# Variants of an antibody Fv against a Sphingomonas DUF167 protein

Target, a DUF167 domain-containing protein from Sphingomonas: MNQSNNNGGLPFAADADGVTLAVRVTPRASRTEIVGVRDMTDGRLALAVRVASPPAEGKANAALIDFLADTLGIARSAINLRAGTSARLKLVRVSGDGPALAARLAALVGV

Starting Fv, numbered sequentially along each chain: VH: QVQLQESGPGLVEPSGTLSLTCAVSGGSISELQFYTWVRQTPGTGLEWIGEIFAGVLPTYNPSLKSRVTISVDKSKNQFSLKLSSVIAADTAAYYCARSELDDDYKVYWGQGTLVTVSS VL: DIQMTQSPSSLSASVGDRVSITCRASQNIRGSVNWYQQKPGKAPKLLINATSKLQSGVPSRVSGSGSGTDFTLTISSLQSEDFATYYCQQGNFFGSTFGQGTKVEIK

Folding the sequences together gives this model.
Amino acid sequence: MNQSNNNGGLPFAADADGVTLAVRVTPRASRTEIVGVRDMTDGRLALAVRVASPPAEGKANAALIDFLADTLGIARSAINLRAGTSARLKLVRVSGDGPALAARLAALVGV
Amino acid sequence: QVQLQESGPGLVEPSGTLSLTCAVSGGSISELQFYTWVRQTPGTGLEWIGEIFAGVLPTYNPSLKSRVTISVDKSKNQFSLKLSSVIAADTAAYYCARSELDDDYKVYWGQGTLVTVSS
Amino acid sequence: DIQMTQSPSSLSASVGDRVSITCRASQNIRGSVNWYQQKPGKAPKLLINATSKLQSGVPSRVSGSGSGTDFTLTISSLQSEDFATYYCQQGNFFGSTFGQGTKVEIK
Repeated sequence: MNQSNNNGGLPFAADADGVTLAVRVTPRASRTEIVGVRDMTDGRLALAVRVASPPAEGKANAALIDFLADTLGIARSAINLRAGTSARLKLVRVSGDGPALAARLAALVGV
Repeated sequence: QVQLQESGPGLVEPSGTLSLTCAVSGGSISELQFYTWVRQTPGTGLEWIGEIFAGVLPTYNPSLKSRVTISVDKSKNQFSLKLSSVIAADTAAYYCARSELDDDYKVYWGQGTLVTVSS
Repeated sequence: DIQMTQSPSSLSASVGDRVSITCRASQNIRGSVNWYQQKPGKAPKLLINATSKLQSGVPSRVSGSGSGTDFTLTISSLQSEDFATYYCQQGNFFGSTFGQGTKVEIK
């Protein structure tokens, strides 16, 4: 059934070779953690992540990449920031087994 | 004030390529914006074709994905649509749009342009 | 991909009537929907974003509500300028879907 294409209800989308993930980053947190899923004012969903880093953008990006790598059990080199490197909203490509990564991410956001 | 204007040929031969450009004035293309193409016929209503975020991440309607390309030319402050292998069902009014993910959500629309695919 | 189904596809109403248009998502979207109005020969006009937030210049007789799979646009007292076609729209960073539209006509 074509209705099983789950592209519109989650802040990420998978293909065979990985997952593309929308992330809203908040720096200066006491700990790095997934906060949940946030509507970006027009129905676009992002994974909200707080990072325990200084507000400098390079450090927040590095903290996010480290956190995602640890959380998903993958190498840092499998994670690429595709857009928003200087903004709080980031589009992240995670290379690997897309369906498995998507299942892991879905469990983390409670689906 | 941001304004959008579509341009391109209004008539395309079957199996050819539909090619449209959207010129943006009154503001610059930046990384916090979505650049979107939508089309419409009287019988089908509004159909999202695809969009490109931050000039680098295109996404497309699955039913059109194999034939569609959206791209940005920041130096000309323009974005474009190409739809290959066109058929009569591709005859529609085509709209470009720009939306922003800042504190005040806004969507700017072009006036629309009719493209006819005829033999 | 998320499908958005609008009801009704058309309706006839008189000035002063209360009308409601529903939009049902094929699955829980976890977010919000936008509502557009479109008159013949014109680009769509955004009325509501984030399910219930009115755009500047939109009269207060227009409202939106809902969550999960069911969303509603309501016009509490229809005026002559409200006869148009209405579309709901949902999207994320990976795709977007419009409902098929609801035409509101003079009775």

All structures and binding outcomes here were computed predictions, not measurements.

## 1. Heavy-chain F53T

The main finding for heavy-chain F53T was that it weakened the predicted interaction. In CDR-H2, Phe53 had rested against target Ala83 and Leu91, which the shorter threonine hardly reached. The pose shifted, and despite new contacts elsewhere, heavy-chain Glu51 lost its salt bridge to target Arg44 and light-chain Ser32 its hydrogen bonds to target Asp39. The ring probably helped seat the Fv. The starting design remained the baseline.

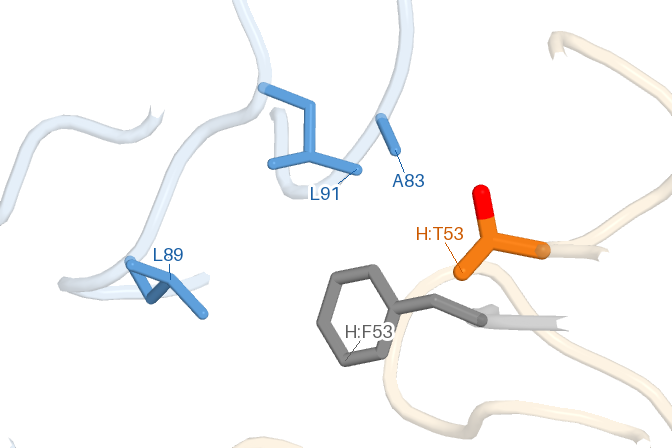
Heavy-chain F53T, with the old side chain in gray, the new one in orange, and target Ala83, Leu89 and Leu91 in blue. These views use one predicted model apiece and draw its polar contacts as dashes; only those that persist from model to model count as bonds in the text.

## 2. Light-chain S32Y and G91S

Light-chain S32Y with G91S: unfavorable for predicted binding. Ser32 in CDR-L1 had hydrogen-bonded to target Asp39 and the Gly43 backbone. Tyrosine instead bonded to the target Gly8 backbone and lay against Gly8, Gly43 and Arg44, while Ser91 in CDR-L3 only grazed Arg44. Light-chain Asn34 also lost its bond to the target Asp42 backbone. Added bulk may have disturbed this polar network, but neither change was tested alone.

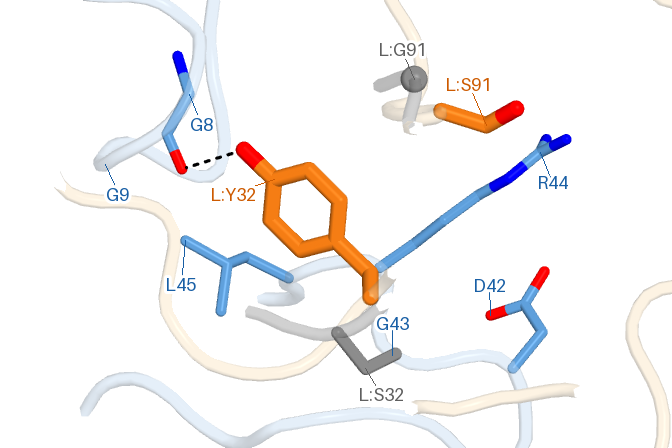
Light-chain S32Y and G91S near target Gly8, Gly43 and Arg44, with the old binder laid onto the new pose.

## 3. Heavy-chain F34Q

Given heavy-chain F34Q, the variant was expected to fall short of the baseline in binding. Phe34 in CDR-H1 had packed against target Arg44, and glutamine replaced that contact with a hydrogen bond. Light-chain Ser32 lost its bonds to target Asp39. An aromatic face may suit this arginine better than another polar partner does.

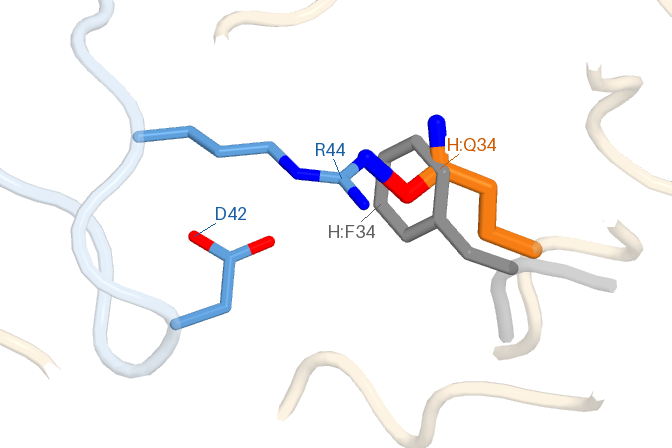
Heavy-chain F34Q beside target Asp42 and Arg44.

## 4. Light-chain N92S

Light-chain N92S strengthened the modelled interaction. Asn92 in CDR-L3 had hydrogen-bonded to the backbone of target Asn7 and Gly8, whereas serine sat against target Asn6. New hydrogen bonds joined heavy-chain Tyr105 to target Asp42 and the backbones of light-chain Ala50 and target Thr41. The smaller residue possibly let the Fv settle against that target loop. This variant became the baseline.

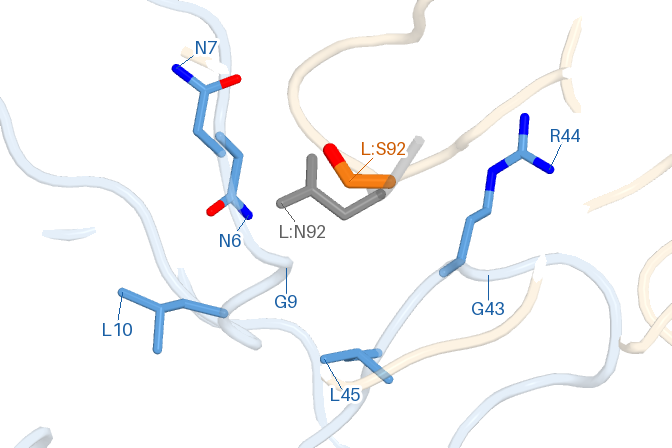
Light-chain N92S among target Asn6, Asn7, Gly9 and Arg44.

## 5. Heavy-chain F34G and light-chain S92R

Heavy-chain F34G with light-chain S92R: strongly unfavorable for predicted binding. The original residues had touched target Arg44 and Asn6, respectively. The variant could not be placed reliably, so its contacts were unknown. Removing the ring, adding a long cationic side chain, or both could have been responsible.

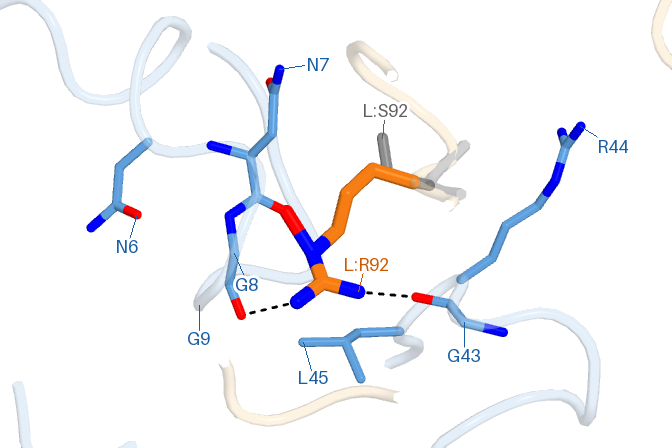
Light-chain S92R with target Asn6, Gly8 and Arg44.

## 6. Heavy-chain L32M

With heavy-chain L32M, the variant was expected to bind about as well as the baseline. Leu32 in CDR-H1 had only brushed target Ala87, while methionine packed against Ala87 and Leu89. The extra contact brought no clear benefit, and the change was not kept.

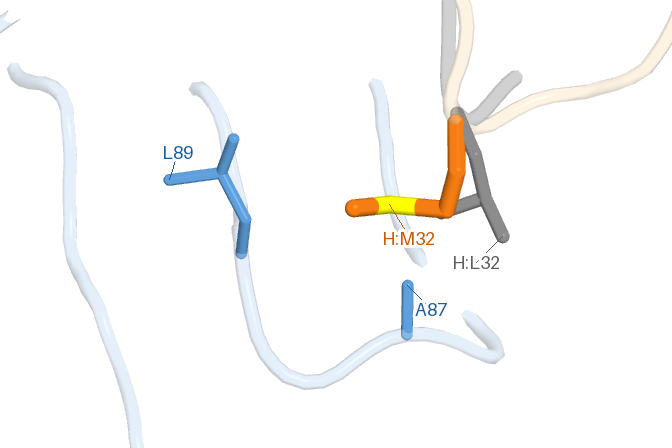
Heavy-chain L32M beside target Ala87 and Leu89.

## 7. Heavy-chain F53L and L57I

Together, heavy-chain F53L and L57I weakened the computed interaction. In the baseline, Phe53 covered target Ala83, Leu89 and Leu91, but leucine reached only Leu91. Its CDR-H2 neighbor at position 57 moved from target Leu91 to Arg82. Both replacements were hydrophobic, which suggested that size and shape also mattered on this patch.

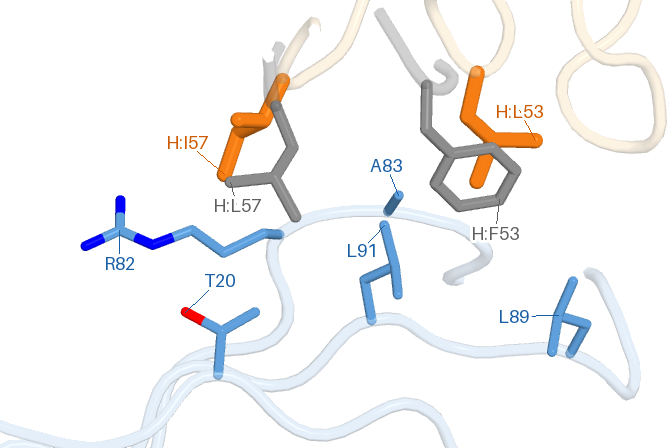
Heavy-chain F53L and L57I near target Arg82, Ala83, Leu89 and Leu91.

## 8. Light-chain S92E

Light-chain S92E was predicted to be highly unfavorable. Serine had touched target Asn6, whereas glutamate lay against Gly8 and bonded to the Gly9 backbone. Heavy-chain Glu31 and Tyr105 lost their hydrogen bonds to target Ser86 and Asp42, and heavy-chain Phe53 left target Ala83. Taken with the asparagine and arginine results, this suggested a preference for a small, neutral residue.

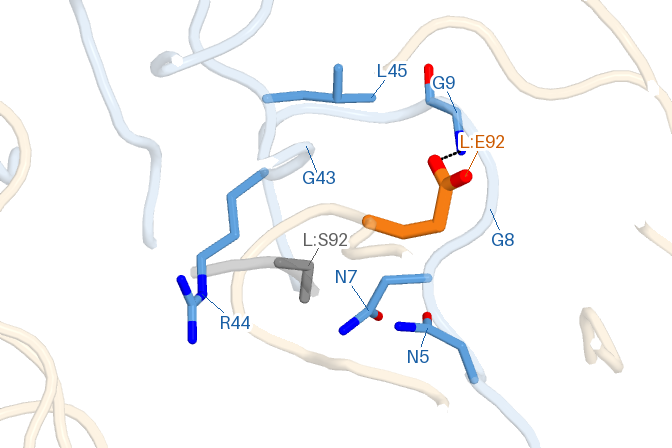
Light-chain S92E near target Gly8, Gly9 and Arg44.

## 9. Heavy-chain L101S and light-chain F94V

Given heavy-chain L101S and light-chain F94V, binding was expected to fall far below the baseline. Leu101 in CDR-H3 had contacted target Leu89, and Phe94 in CDR-L3 had spanned target Pro11, Phe12, Ala13 and Thr20. No trustworthy pose emerged. Loss of hydrophobic surface was a plausible cause, though it could not be assigned to either change.

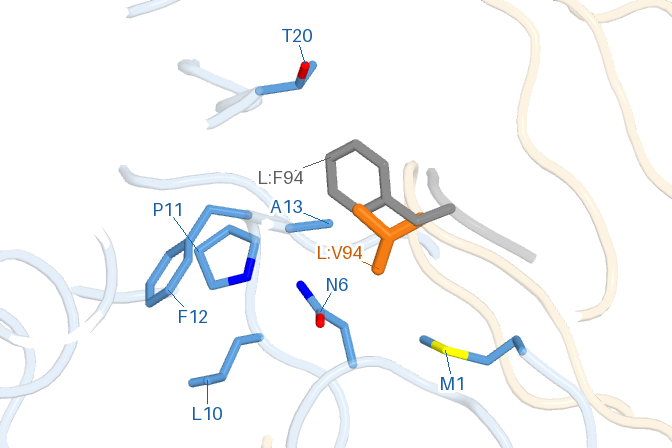
Light-chain F94V with target Pro11, Phe12, Ala13 and Thr20.

## 10. Light-chain F93L

The point to note about light-chain F93L was a weaker predicted interaction. Phe93 in CDR-L3 had nestled among target Ala22, Met40, Arg44, Leu45, Ala46, Leu89 and Leu91. Leucine retained only Arg44. It seemed unable to fill this largely hydrophobic site, and new contacts elsewhere did not compensate.

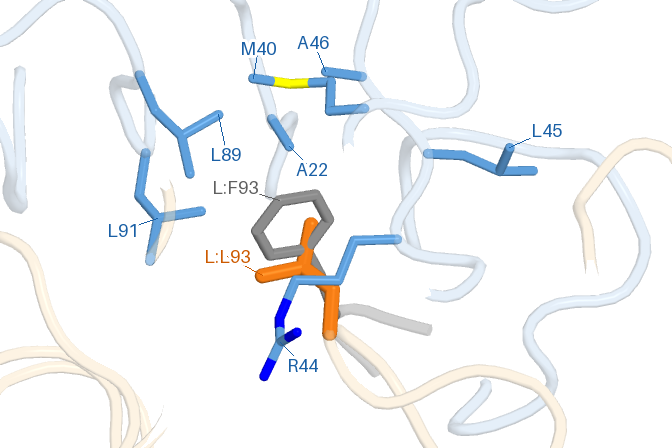
Light-chain F93L amid target Ala22, Met40, Arg44, Leu45 and Leu91.

## 11. Light-chain I29V

Light-chain I29V: essentially no effect on predicted binding. Ile29 in CDR-L1 had scarcely reached target Gly8, and valine made no persistent target contact. There was apparently little to lose here, and the baseline kept isoleucine.

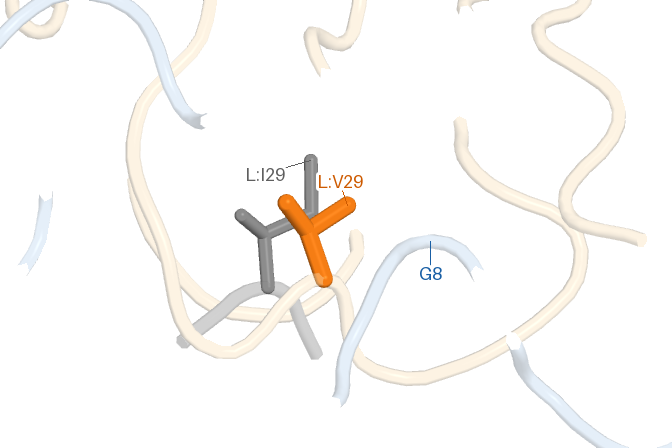
Light-chain I29V near target Gly8.

## 12. Heavy-chain L32K and light-chain S96D

With heavy-chain L32K and light-chain S96D, the variant was expected to bind less well than the baseline. Lys32 gave up leucine's faint contact with target Ala87, and position 96 in CDR-L3 had no lasting target contact before or after. The contacts did not explain the decline.

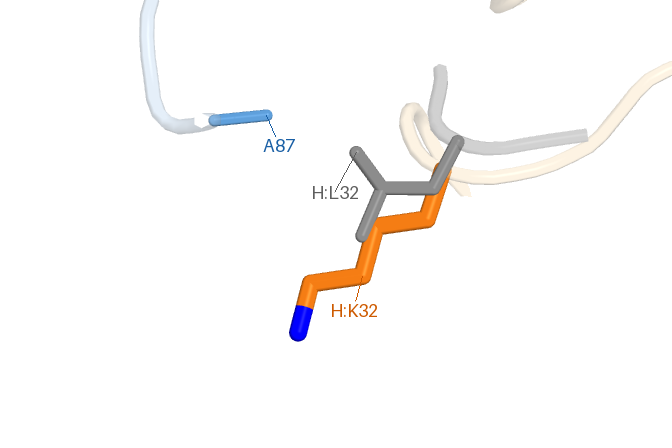
Heavy-chain L32K near target Ala87.

## 13. Light-chain F93Y and F94N

Light-chain F93Y and F94N jointly weakened the modelled interaction. Tyr93 left the hydrophobic site for target Gly8, and Asn94 lost the patch around target Phe12. The pose shifted, giving light-chain Ser92 new backbone bonds to target Gly9 and Gly43. More polar side chains probably suited these surfaces poorly, although their separate effects were unresolved.

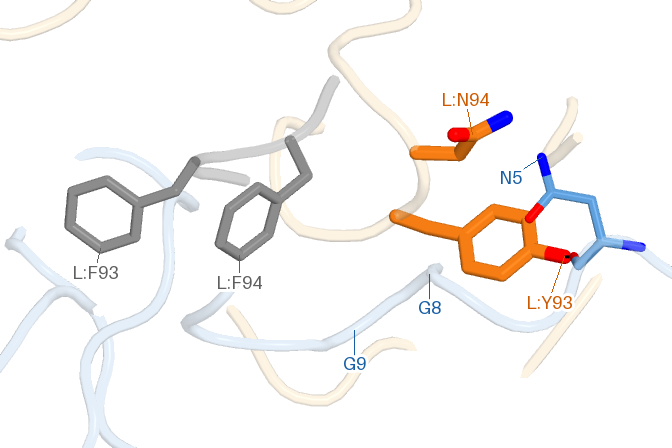
Light-chain F93Y and F94N near target Asn5, Gly8 and Gly9, with the old binder superimposed on the new pose.

## 14. Light-chain F93I

Light-chain F93I came out unfavorable for predicted binding. Of the ring's partners, isoleucine kept only target Ala22. Target Asp42 also lost its hydrogen bond to heavy-chain Tyr105 and its packing with light-chain Asn34. As with leucine, hydrophobicity alone appeared insufficient.

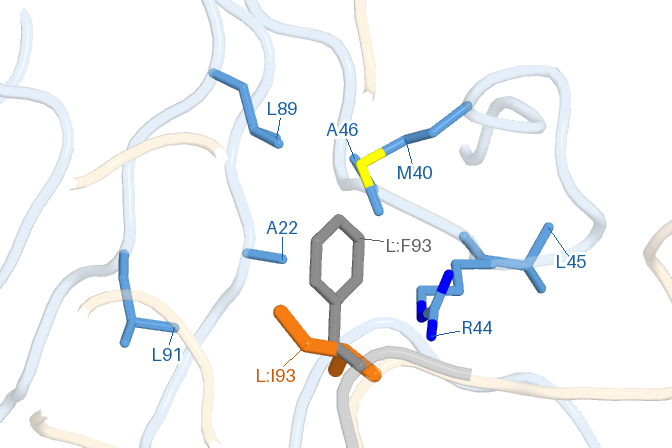
Light-chain F93I amid target Ala22, Met40, Arg44 and Leu89.

## 15. Light-chain G31T

Given light-chain G31T, the variant was expected to trail the baseline in binding. Gly31 in CDR-L1 had lightly touched target Asp39 and Leu45. Threonine hydrogen-bonded to Asp39, but light-chain Ser32 lost its own bonds to that residue, and heavy-chain Tyr105 lost its bond to target Asp42. The new bond seemed to displace a better arrangement.

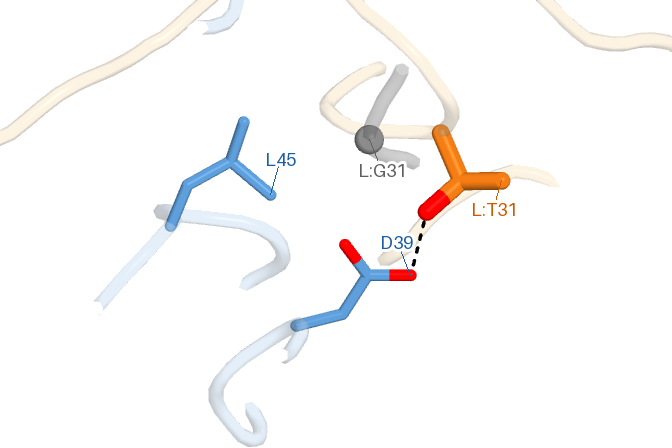
Light-chain G31T beside target Asp39 and Leu45.

## 16. Light-chain F93N

The result for light-chain F93N was a weaker computed interaction. Asparagine stayed against target Arg44 and Leu45 and bonded to the Leu45 backbone, but lost the rest of the hydrophobic site. Like the other replacements here, it apparently could not match phenylalanine's broad nonpolar fit.

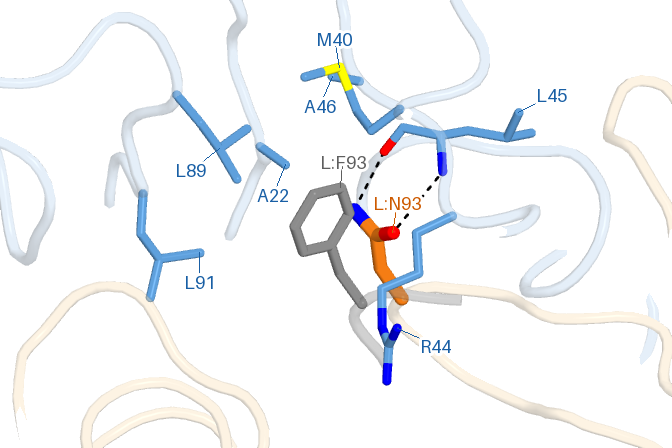
Light-chain F93N amid target Met40, Arg44, Leu45 and Leu91.

## 17. Heavy-chain E51Q and light-chain R30L

Heavy-chain E51Q with light-chain R30L: favorable for predicted binding. In CDR-H2, Gln51 replaced the salt bridge to target Arg44 with a hydrogen bond. In CDR-L1, Leu30 kept the backbone bond to target Gly8 and added packing against target Leu45 and Val111. Heavy-chain Val56 and Asp102 gained backbone bonds to target Arg82 and Thr41, while some contacts lapsed, including the light-chain Ser32 backbone bond to target Asp39. Leucine may have suited its nonpolar neighbors, but either change could have driven the gain. Both entered the baseline.

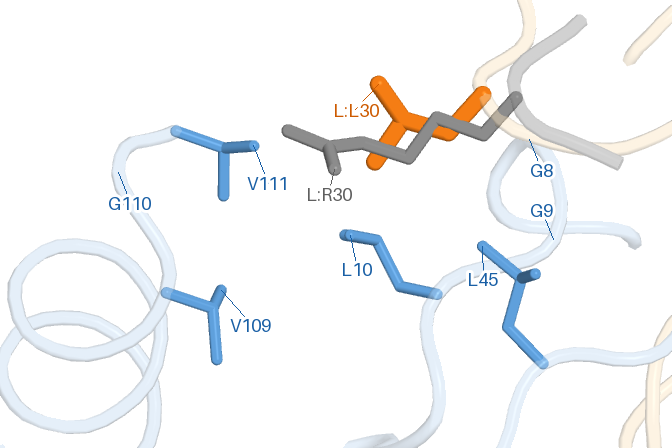
Light-chain R30L near target Gly8, Leu45 and Val111.

## 18. Light-chain G91A

Given light-chain G91A, the variant was expected to surpass the baseline in binding. Gly91 had only skimmed target Asn6, Gly9, Gly43 and Arg44, whereas alanine packed against Arg44. Light-chain Ser32 regained its backbone bond to target Asp39 and light-chain Asp1 engaged target Ser4, though light-chain Leu30 left target Val111. The methyl group plausibly filled a small gap. Serine had been tried here only alongside S32Y, so it offered no clean comparison. The change was kept.

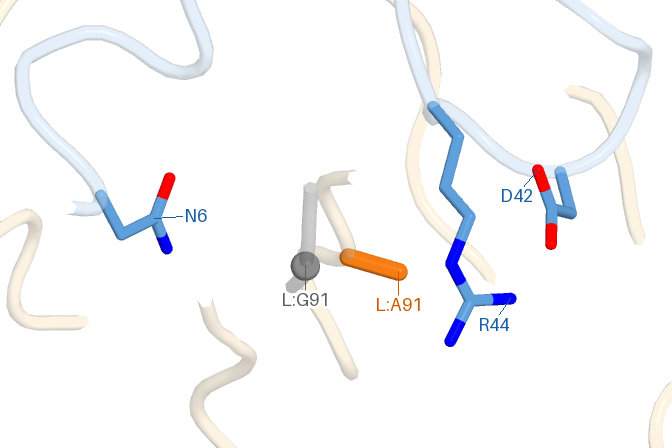
Light-chain G91A near target Asn6, Asp42 and Arg44.

## Final design

The best design was variant 18, carrying heavy-chain E51Q and light-chain R30L, G91A and N92S. It was predicted to bind far better than the starting Fv, with a confidently modelled interface.

Final sequence: VH: QVQLQESGPGLVEPSGTLSLTCAVSGGSISELQFYTWVRQTPGTGLEWIGQIFAGVLPTYNPSLKSRVTISVDKSKNQFSLKLSSVIAADTAAYYCARSELDDDYKVYWGQGTLVTVSS VL: DIQMTQSPSSLSASVGDRVSITCRASQNILGSVNWYQQKPGKAPKLLINATSKLQSGVPSRVSGSGSGTDFTLTISSLQSEDFATYYCQQASFFGSTFGQGTKVEIK

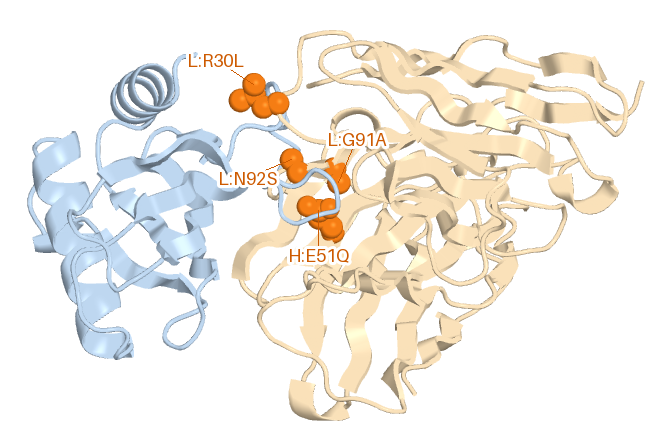
The final complex, with the target in pale blue, the binder in pale orange, and side chains that differ from the start as orange spheres.

## What the predictions favored

The predictions favored phenylalanine at light-chain 93, in the site lined by target Ala22, Met40, Leu45 and Leu89, and at heavy-chain 53, against target Leu91. They also supported keeping light-chain Phe94 over target Pro11 to Ala13, although it was changed only in pairs.

Around target Arg44, they favored an aromatic ring at heavy-chain 34 and alanine's methyl group at light-chain 91, with a small, neutral serine at light-chain 92. Neutral heavy-chain Gln51 and hydrophobic light-chain Leu30 were favored together, so the salt bridge to Arg44 appeared dispensable. In the best model, target Asp39 to Gly43 was held by hydrogen bonds from light-chain Ser32, Asn34, Asn49 and the Ala50 backbone, and from heavy-chain Tyr105.

The predictions argued against making the interface phenylalanines smaller or more polar, placing a long charged residue at light-chain 92, or adding bulk around light-chain 31 and 32. A new local hydrogen bond generally did not repay the loss of aromatic packing.